Changing a nanobody's interface with a Megasphaera elsdenii VWA domain-containing protein

The target is a VWA domain-containing protein from Megasphaera elsdenii.

Target sequence: MMKENNIKIIFDLSGSMNELGRRAVLRTYFAAIHKQYPDIQFWGWNKTVFPVLKVKDIVARDIVSGEALVKFLGQGKNGGVFLLVSDGIWEKGIAEDIFTAARKKILSVQIGAYAKNLMLSEAAGNSKKVWEIEDLSMLLHHLLNGMEVDCD

Starting nanobody, numbered sequentially along the chain: QVQLQESGGGLVQAGGSLRVSCAASGRSVSSYNMAWFRQAPGKEREFLAAMSRRGGTFYGDSVRGRFTISRDYAKNSVDLQLDGLRPEDTAVYYCAASSSLFFNIDDTSGFYWGQGTQVTVSS

Predicted complex (target, then binder):
């Protein structure tokens, strides 16, 4: 059974995340999840990786740094899981590094109306599974109750 | 608002299969997060399966690999295929719907519910 403090939700907060209401959706999910699961960690990602503690911290700007995220993911402990929430608009080549740095404990969560997102799929590794943000509540429920998520 | 009607329950022998269906009226099933629960006499209601409005599927551990949730847009229904049935699967099976952005199966106070369909599995 996964404990809340072993779950890290990473919001892509690059400039493209200001489009199509994405920032408002992230703020809504943050508020709901933080209220129900106060020990789940939230992080923002653009040029750096930084904690998100309040709705006002969800500010999208700049571009993402793959190096910054890979460094952050490399600090994780065994038994934890990362949920990467993004529109998947990144430089080529970082998705595989993200999957490796997360030690295969990363779930890709898409926000936006794309039919397929190759970068998020590549970051999910062999499964290629990209979840929709609408799945986030059920993903968290399954993780916290020790239910199976993302079988190969 | 949305009204749900389950069908397809009945009596089946252990090892058998049934398909239960949840037909929606008033609104499209694609507008809701949909879930199946069951409740046996004297037991708490148990989560079985869910389909988010974006098509993501989730299963309770007790039924994973045996039950399959699917959506039929032509019939405006969400179906649950019950395979490998056992006597302990005997229960009333309920369909539920939620329009909430945060689909919390542990707090169903805002859910729309069907009336249930009885599934009985004999040994």
């Amino acid at each position: 059974m996964m404990k809340e403090n072993n779950i890290k939700i990473i919001f892509d907060l690059s400039g493209s995340m200001n489009e199509l209401g994405r920032r408002a959706v992230l703020r809504t999910y943050f508020a709901a999840i933080h209220k129900q699961y106060p020990d789940i960690q939230f992080w923002g990602w653009n040029k750096t990786v930084f904690p998100v503690l309040k709705v006002k911290d969800i500010v999208a700007r700049d571009i993402v740094s793959g190096e910054a995220l890979v460094k952050f993911l490399g600090q994780g402990k065994n038994g934890g899981v990362f949920l990467l929430v993004s529109d998947g608009i990144w430089e080529k080549g970082i998705a595989e590094d993200i999957f490796t740095a997360a030690r295969k404990k990363i779930l890709s969560v898409q926000i936006g109306a794309y039919a397929k997102n190759l970068m998020l799929s590549e970051a999910a590794g062999n499964s290629k599974k990209v979840w929709e943000i609408e799945d986030l509540s059920m993903l968290l429920h399954h993780l916290l109750n020790g239910m199976e998520v993302d079988c190969d | 608002q949305v009204q749900l009607q389950e069908s397809g329950g009945g009596l089946v022998q252990a090892g058998g299969s049934l398909r239960v269906s949840c037909a929606a009226s008033g609104r499209s099933v694609s507008s809701y997060n949909m879930a199946w629960f069951r409740q046996a006499p004297g037991k708490e209601r148990e989560f079985l399966a869910a389909m988010s409005r974006r098509g993501g599927t989730f299963y309770g551990d007790s039924v994973r690999g045996r039950f399959t949730i699917s959506r039929d847009y032509a019939k405006n229904s969400v179906d649950l295929q019950l395979d490998g049935l056992r006597p302990e699967d005997t229960a009333v099976y309920y369909c539920a719907a939620s329009s909430s952005l945060f689909f919390n199966i542990d707090d169903t106070s805002g859910f729309y519910w069907g009336q249930g369909t009885q599934v009985t599995v004999s040994s």

All structures here, and all verdicts on whether binding rises, falls or holds, come from computation rather than measurement.

If the binder's Gly56 to Ser replacement is tested, it should come out level with the starting sequence. This CDR2 glycine only grazes target Asp135, whereas serine offers it a hydrogen bond. The extra bond brings no clear benefit, perhaps because binder Ser52 already serves that carboxylate, and the starting design remains the parent sequence.

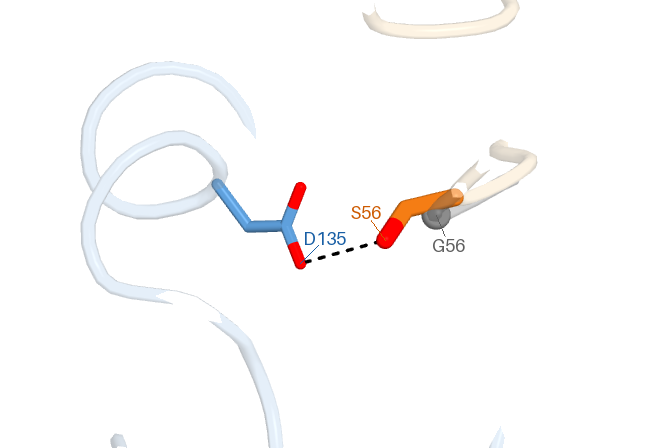
Binder Gly56 to Ser beside target Asp135, with the old side chain gray, the new one orange and target residues blue. These views use one predicted model apiece and draw its polar contacts as dashes; the text follows the consensus of the predictions, so the two can differ.

Ile105 to Leu, in CDR3, is predicted to render the binder less potent. The isoleucine rests against target Met138 and His141, and with leucine the complex cannot be modelled reliably. The two side chains are equally large and similarly hydrophobic, so I suspect that the position of the branch matters. Isoleucine stays.

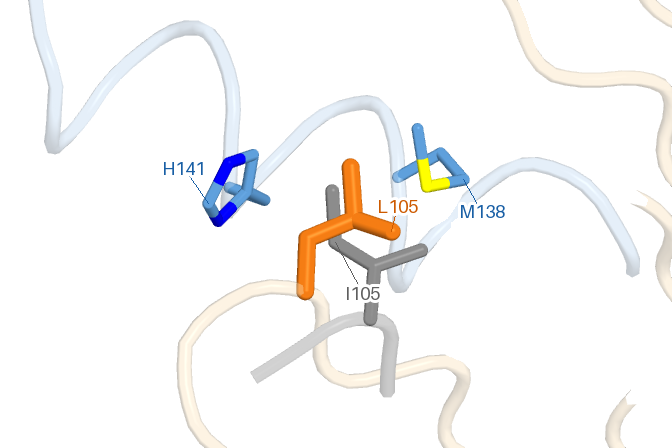
Binder Ile105 to Leu, with target Met138 and His141.

With Ala50 to Pro in place, predicted binding is weaker than for the parent sequence. This CDR2 alanine just reaches target Met138, and the variant has no dependable placement on the target. So light a contact hardly explains the loss. More likely, proline, with its constrained ring and missing amide hydrogen, disturbs the binder's own backbone.

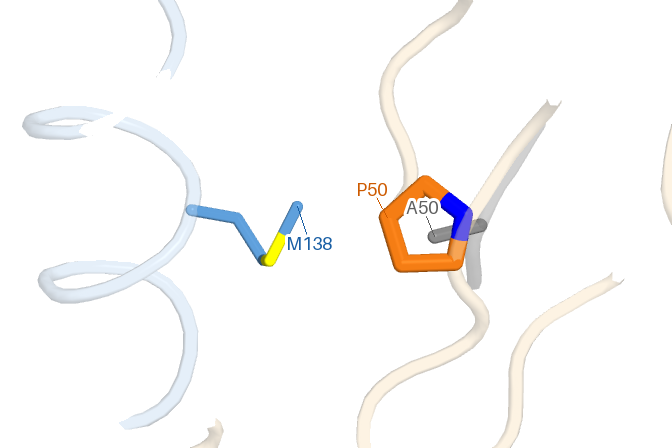
Binder Ala50 to Pro near target Met138.

In the event of Phe58 to Gln, affinity will probably decrease. The CDR2 phenyl ring lies against target Trp131, Met138 and His142, a patch suited to a broad, nonpolar partner. Glutamine is flexible and polar, presumably a poor substitute for that ring, and leaves the binding geometry uncertain.

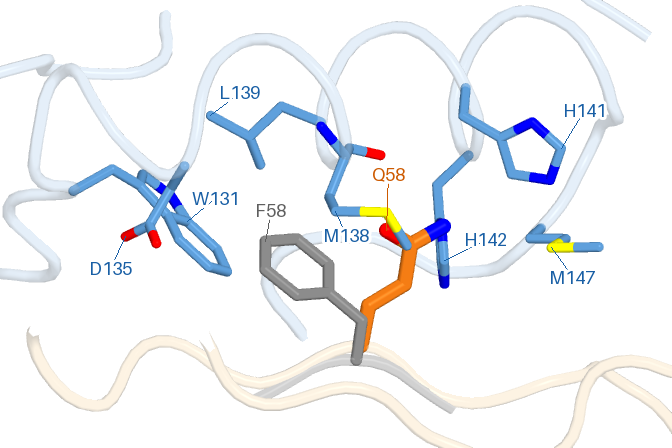
Binder Phe58 to Gln, overlaid on the parent's pose, with target residues including Trp131, Met138 and His142.

My guess from the modelling is that combining Tyr59 to Arg, Leu101 to Phe, Phe103 to Asn and Asn104 to Pro weakens binding. In the parent, the backbones of binder Tyr59, Leu101 and Phe103 hydrogen-bond to target His142, Tyr29 and Ser137, respectively. Phe103 also covers target Met138, and binder Asn104 bonds to target Gln36. No credible complex emerges for the variant. Losing an aromatic ring or forcing proline into CDR3 could each do harm, but their effects cannot be separated.

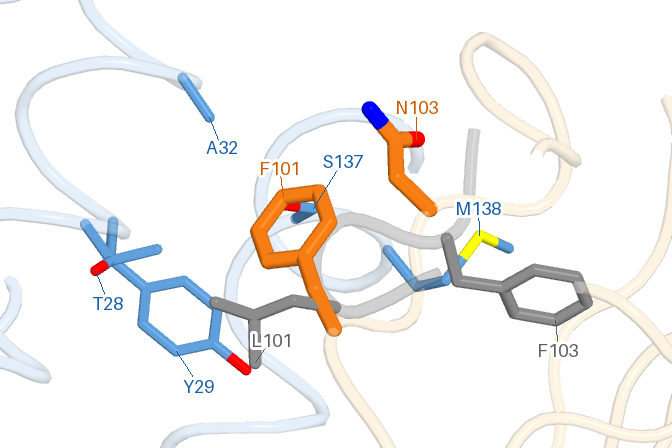
Binder Leu101 to Phe and Phe103 to Asn, with target Thr28, Tyr29, Ala32, Ser137 and Met138.

Per the model, binding moves downward after Phe58 to Gln, Leu101 to Tyr, Phe102 to Leu and Ile105 to Lys are made together. Binder Phe102 normally nestles among target Ala32, Ile33, Gln36 and Ser137, with binder Leu101 alongside on target Thr28 and Tyr29. The variant alters both, puts a charge at the hydrophobic position 105, and cannot be placed with confidence. Since Gln58 is unfavorable alone, we learn little about the others.

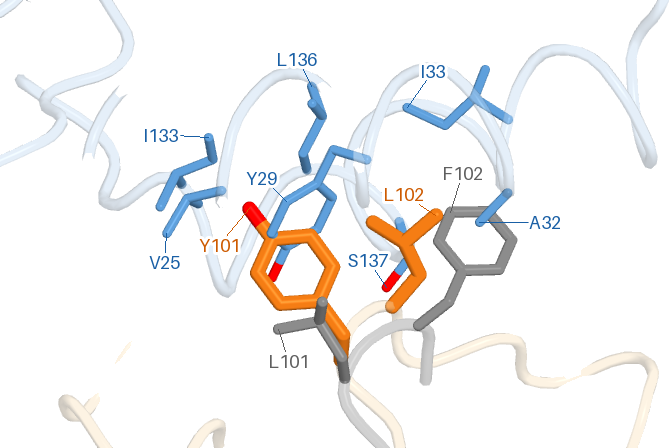
Binder Phe102 to Leu and Leu101 to Tyr, overlaid on the parent's pose, with target residues including Tyr29, Ala32, Ile33 and Ser137.

If Ser31 to Asp is tested, it should finish about even with the parent sequence. Neither side chain at this CDR1 position keeps up any contact with the target, so the added charge apparently has little to act on. The parent is still the starting design.

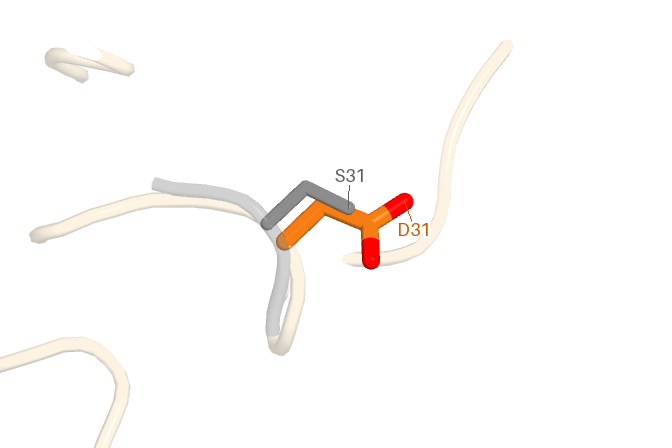
Binder Ser31 to Asp, with no target residue near enough to draw.

Phe58 to Trp is expected to render the binder more potent. The indole keeps the phenyl ring's contacts with target Trp131, Met138 and His142, extends to Leu139 and Asp135, and hydrogen-bonds to the aspartate. Together with the glutamine result, this suggests that the patch rewards a large aromatic surface, with the ring NH as a useful addition. The Trp58 variant becomes the parent sequence.

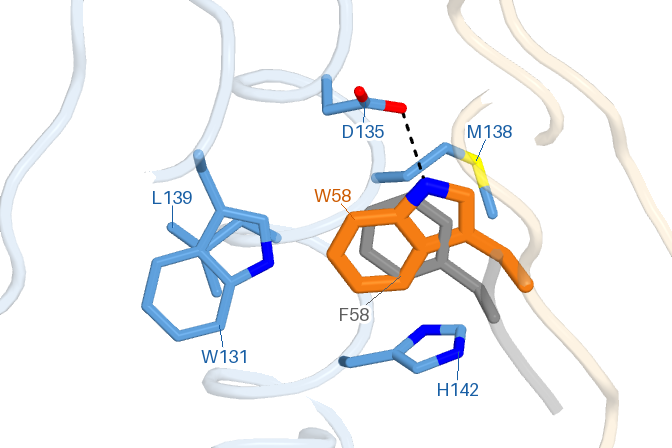
Binder Phe58 to Trp among target Trp131, Asp135, Met138, Leu139 and His142.

With Ser52 to Thr in place, modelled binding is stronger than for the Trp58 parent. The CDR2 hydroxyl still bonds to target Asp135, and threonine now also makes close contact with that residue. Its extra methyl group probably fills a little space without sacrificing the polar interaction. Thr52 is carried forward with Trp58.

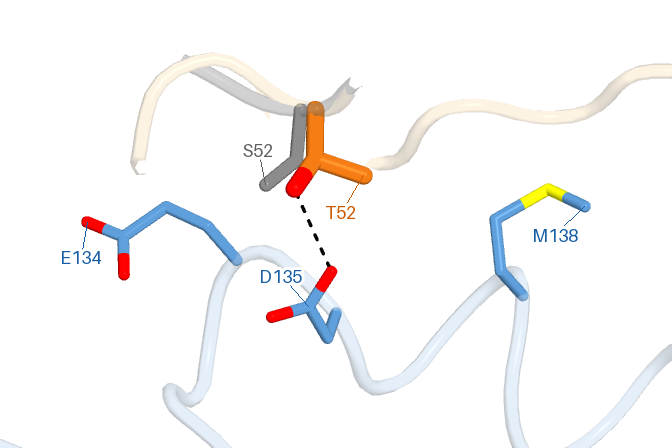
Binder Ser52 to Thr, with target Glu134, Asp135 and Met138.

In the event of Arg54 to Gly, Tyr59 to Phe, Leu101 to His and Asn104 to Phe together, affinity will probably fall. Binder Gly54 gives up the salt bridge to target Glu132, and His101 only brushes target Tyr29, losing leucine's packing and backbone bond. Binder Phe59 makes a backbone bond to target His142. Binder Phe104 trades its predecessor's bond to target Gln36 for contact with Ala32, Ile33, Gln36, Tyr37 and Ser137, while binder Phe102 loses hold of target Ile33 and Ser137. The new ring seems to compete with its neighbor, although no single replacement can be blamed.

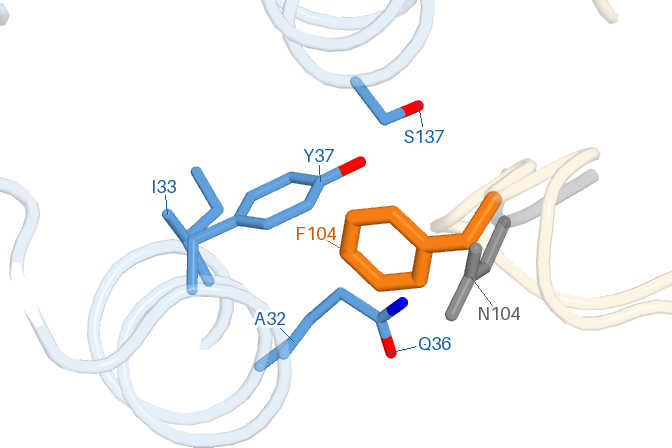
Binder Asn104 to Phe, with target Ala32, Ile33, Gln36, Tyr37 and Ser137.

My guess is that Asp106 to Tyr weakens binding, going by the prediction. The CDR3 aspartate hydrogen-bonds to target His141. Tyrosine keeps a bond there, leans against the histidine and adds another to target Asn145. These richer contacts do not explain the decline, and the parent keeps its aspartate.

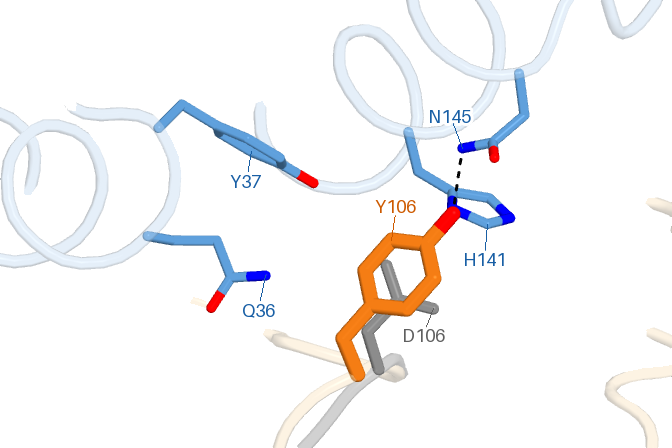
Binder Asp106 to Tyr, with target Gln36, Tyr37, His141 and Asn145.

Per the model, binding drops sharply after the combination of Arg54 to Pro, Gly56 to Tyr, Ile105 to Leu and Asp106 to Gln. No trustworthy arrangement of the complex is found. The variant removes the arginine that pairs with target Glu132, puts proline and a bulky ring into CDR2, and alters both residues that meet target His141. Leu105 was already unfavorable alone, but the blame may well be shared.

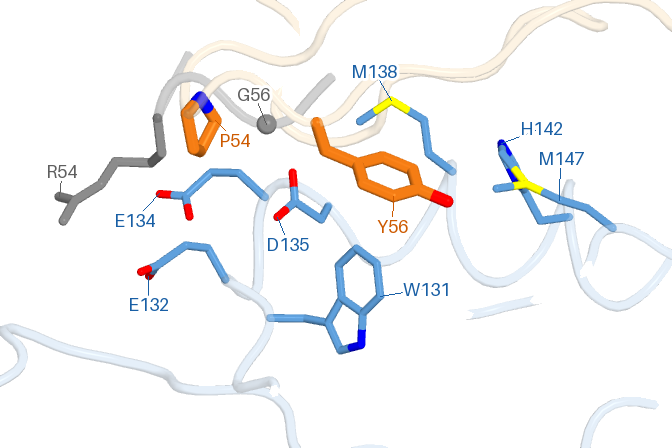
Binder Gly56 to Tyr and Arg54 to Pro, with target residues including Trp131, Glu132, Glu134 and Asp135.

If Ile105 to Arg is tested, it should come out far behind the parent sequence. Arginine still lies along target Met138 and His141 and even hydrogen-bonds to the latter. Elsewhere, however, binder Ala50 loses its packing against target Met138, as does binder Thr52 against target Asp135. I infer that the long, charged side chain unsettles the wider fit. As with leucine, isoleucine's particular shape seems hard to replace.

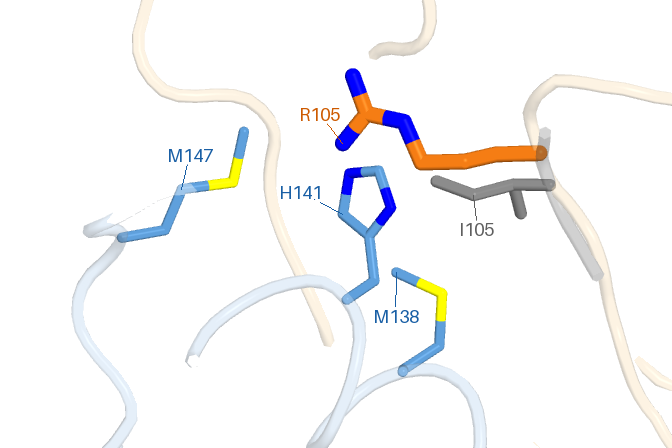
Binder Ile105 to Arg, with target Met138, His141 and Met147.

Together, Thr52 to Ser, Gly56 to Asn, Tyr59 to Asp and Asp106 to Val are predicted to render the binder much less potent. Binder Asn56 gains a hydrogen bond and packing with target Asp135, but Ser52 now scarcely reaches it. Binder Asp59 only skims target His142, Val106 cannot keep the bond to target His141, and Ala50 slips off target Met138. The new bond apparently fails to offset these scattered losses.

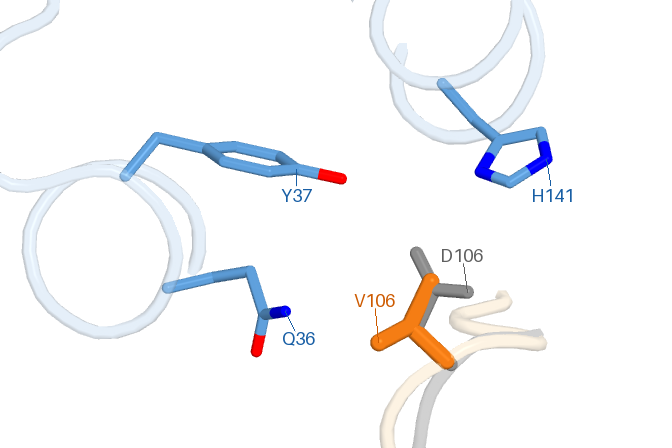
Binder Asp106 to Val, with target Gln36, Tyr37 and His141.

With Arg54 to Gln in place, computed binding is weaker than for the parent sequence. Glutamine still lies against target Glu132 and Glu134 but cannot form the salt bridge to Glu132, and a new bond from binder Asp106 to target Tyr37 does not make up the difference. This acidic edge probably gains little from a side chain that touches it without a salt bridge or hydrogen bond.

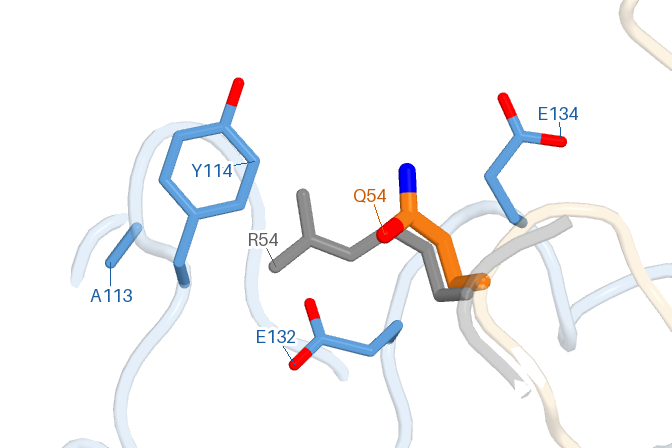
Binder Arg54 to Gln, with target Ala113, Tyr114, Glu132 and Glu134.

In the event of Phe103 to His, affinity will probably decrease steeply. The phenylalanine covers target Met138 while its backbone bonds to target Ser137, and the histidine variant has no convincing bound structure. Histidine could in principle make the same backbone bond, so its smaller, more polar ring is the likelier problem against methionine.

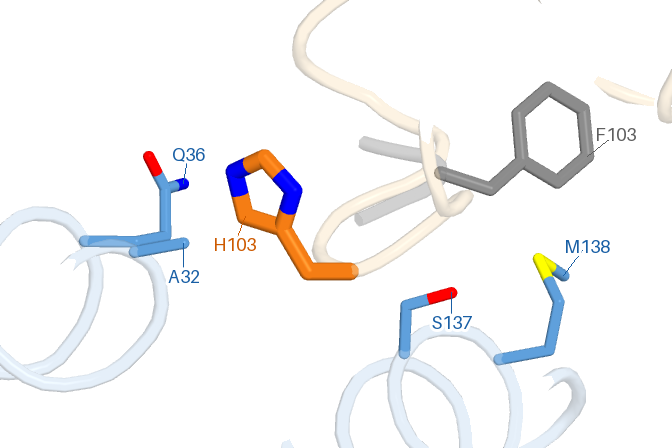
Binder Phe103 to His, overlaid on the parent's pose, with target Ala32, Gln36, Ser137 and Met138.

My guess from the calculation is that Arg54 to Tyr, Gly56 to Ala, Trp58 to Thr and Asn104 to Thr jointly weaken binding a great deal. The variant's position on the target is unresolved. Threonine cannot span the surface from target Trp131 to His142 as the indole does, which makes it a natural suspect. Still, the side chains that bonded to target Glu132 and Gln36 are replaced at the same time.

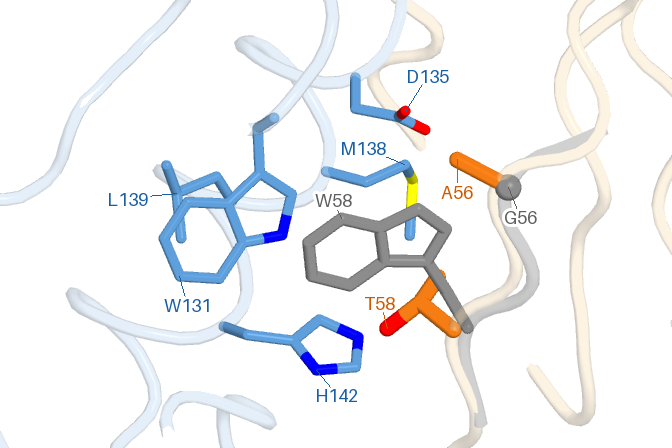
Binder Trp58 to Thr and Gly56 to Ala, overlaid on the parent's pose, with target Trp131, Asp135, Met138, Leu139 and His142.

Per the model, binding moves upward after Arg54 to Ser, Ser100 to Leu, Leu101 to Ile and Asp106 to Tyr are combined. Binder Ser54 loses the salt bridge but stays against target Glu132 and, unlike glutamine, hydrogen-bonds to target Asp135. Binder Ile101 preserves the contacts with target Thr28 and Tyr29, while position 100 makes no lasting contact before or after. Binder Tyr106 rests on target His141 and Asn145 and bonds to the latter. Binder Phe102 also gains contact with target Gln36 and His141, and the backbone of Phe103 bonds to that histidine. CDR3 may be seated better, but since Tyr106 was unfavorable alone, the credit belongs to the combination. All four replacements are kept.

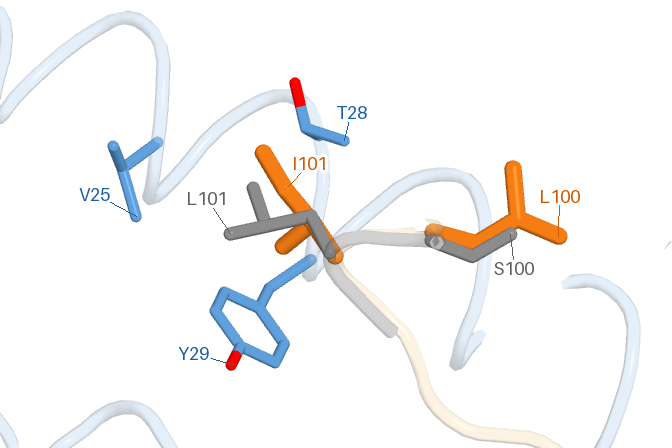
Binder Leu101 to Ile and Ser100 to Leu, with target Val25, Thr28 and Tyr29.

The best design overall carries Thr52, Ser54, Trp58, Leu100, Ile101 and Tyr106. It has a confidently modelled interface and is predicted to bind far better than the starting nanobody.

Final sequence: QVQLQESGGGLVQAGGSLRVSCAASGRSVSSYNMAWFRQAPGKEREFLAAMTRSGGTWYGDSVRGRFTISRDYAKNSVDLQLDGLRPEDTAVYYCAASSLIFFNIYDTSGFYWGQGTQVTVSS

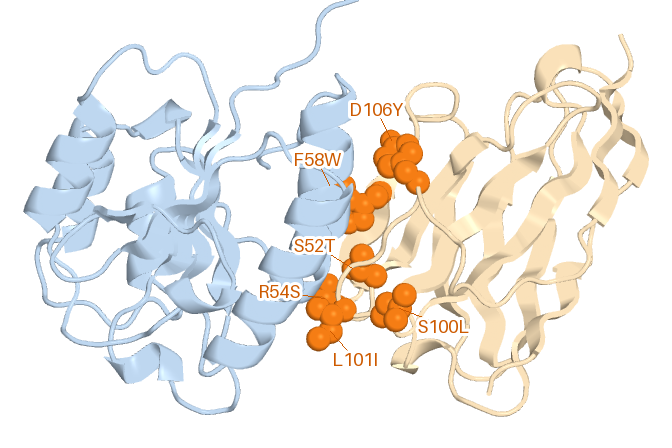
The final complex, with the target pale blue, the binder pale orange and side chains that differ from the start as orange spheres.

The predictions favor a binder that surrounds target Met138 with well-fitted hydrophobic side chains: Phe47, Ala50, Trp58, Phe103 and Ile105. Position 58 does best with tryptophan, whose ring extends to target Trp131, Leu139 and His142, while 103 prefers phenylalanine to histidine and 105 prefers isoleucine to leucine or arginine. On the target helix bearing Thr28 to Gln36, the favored designs keep a branched aliphatic residue at binder position 101, phenylalanine at 102 and asparagine at 104.

The acidic edge around target Glu132 and Asp135 appears to want hydrogen-bond donors, notably threonine at binder position 52 and the indole of Trp58. Position 54 can offer arginine for a salt bridge or, in the final combination, serine for a bond to the aspartate. Position 106 needs a polar group near target His141 and Asn145, with tyrosine favored only alongside its accompanying replacements. The predictions argue against polar or charged substitutes around target Met138, proline at binder position 50, and trusting an added hydrogen bond to improve binding regardless of the surrounding fit.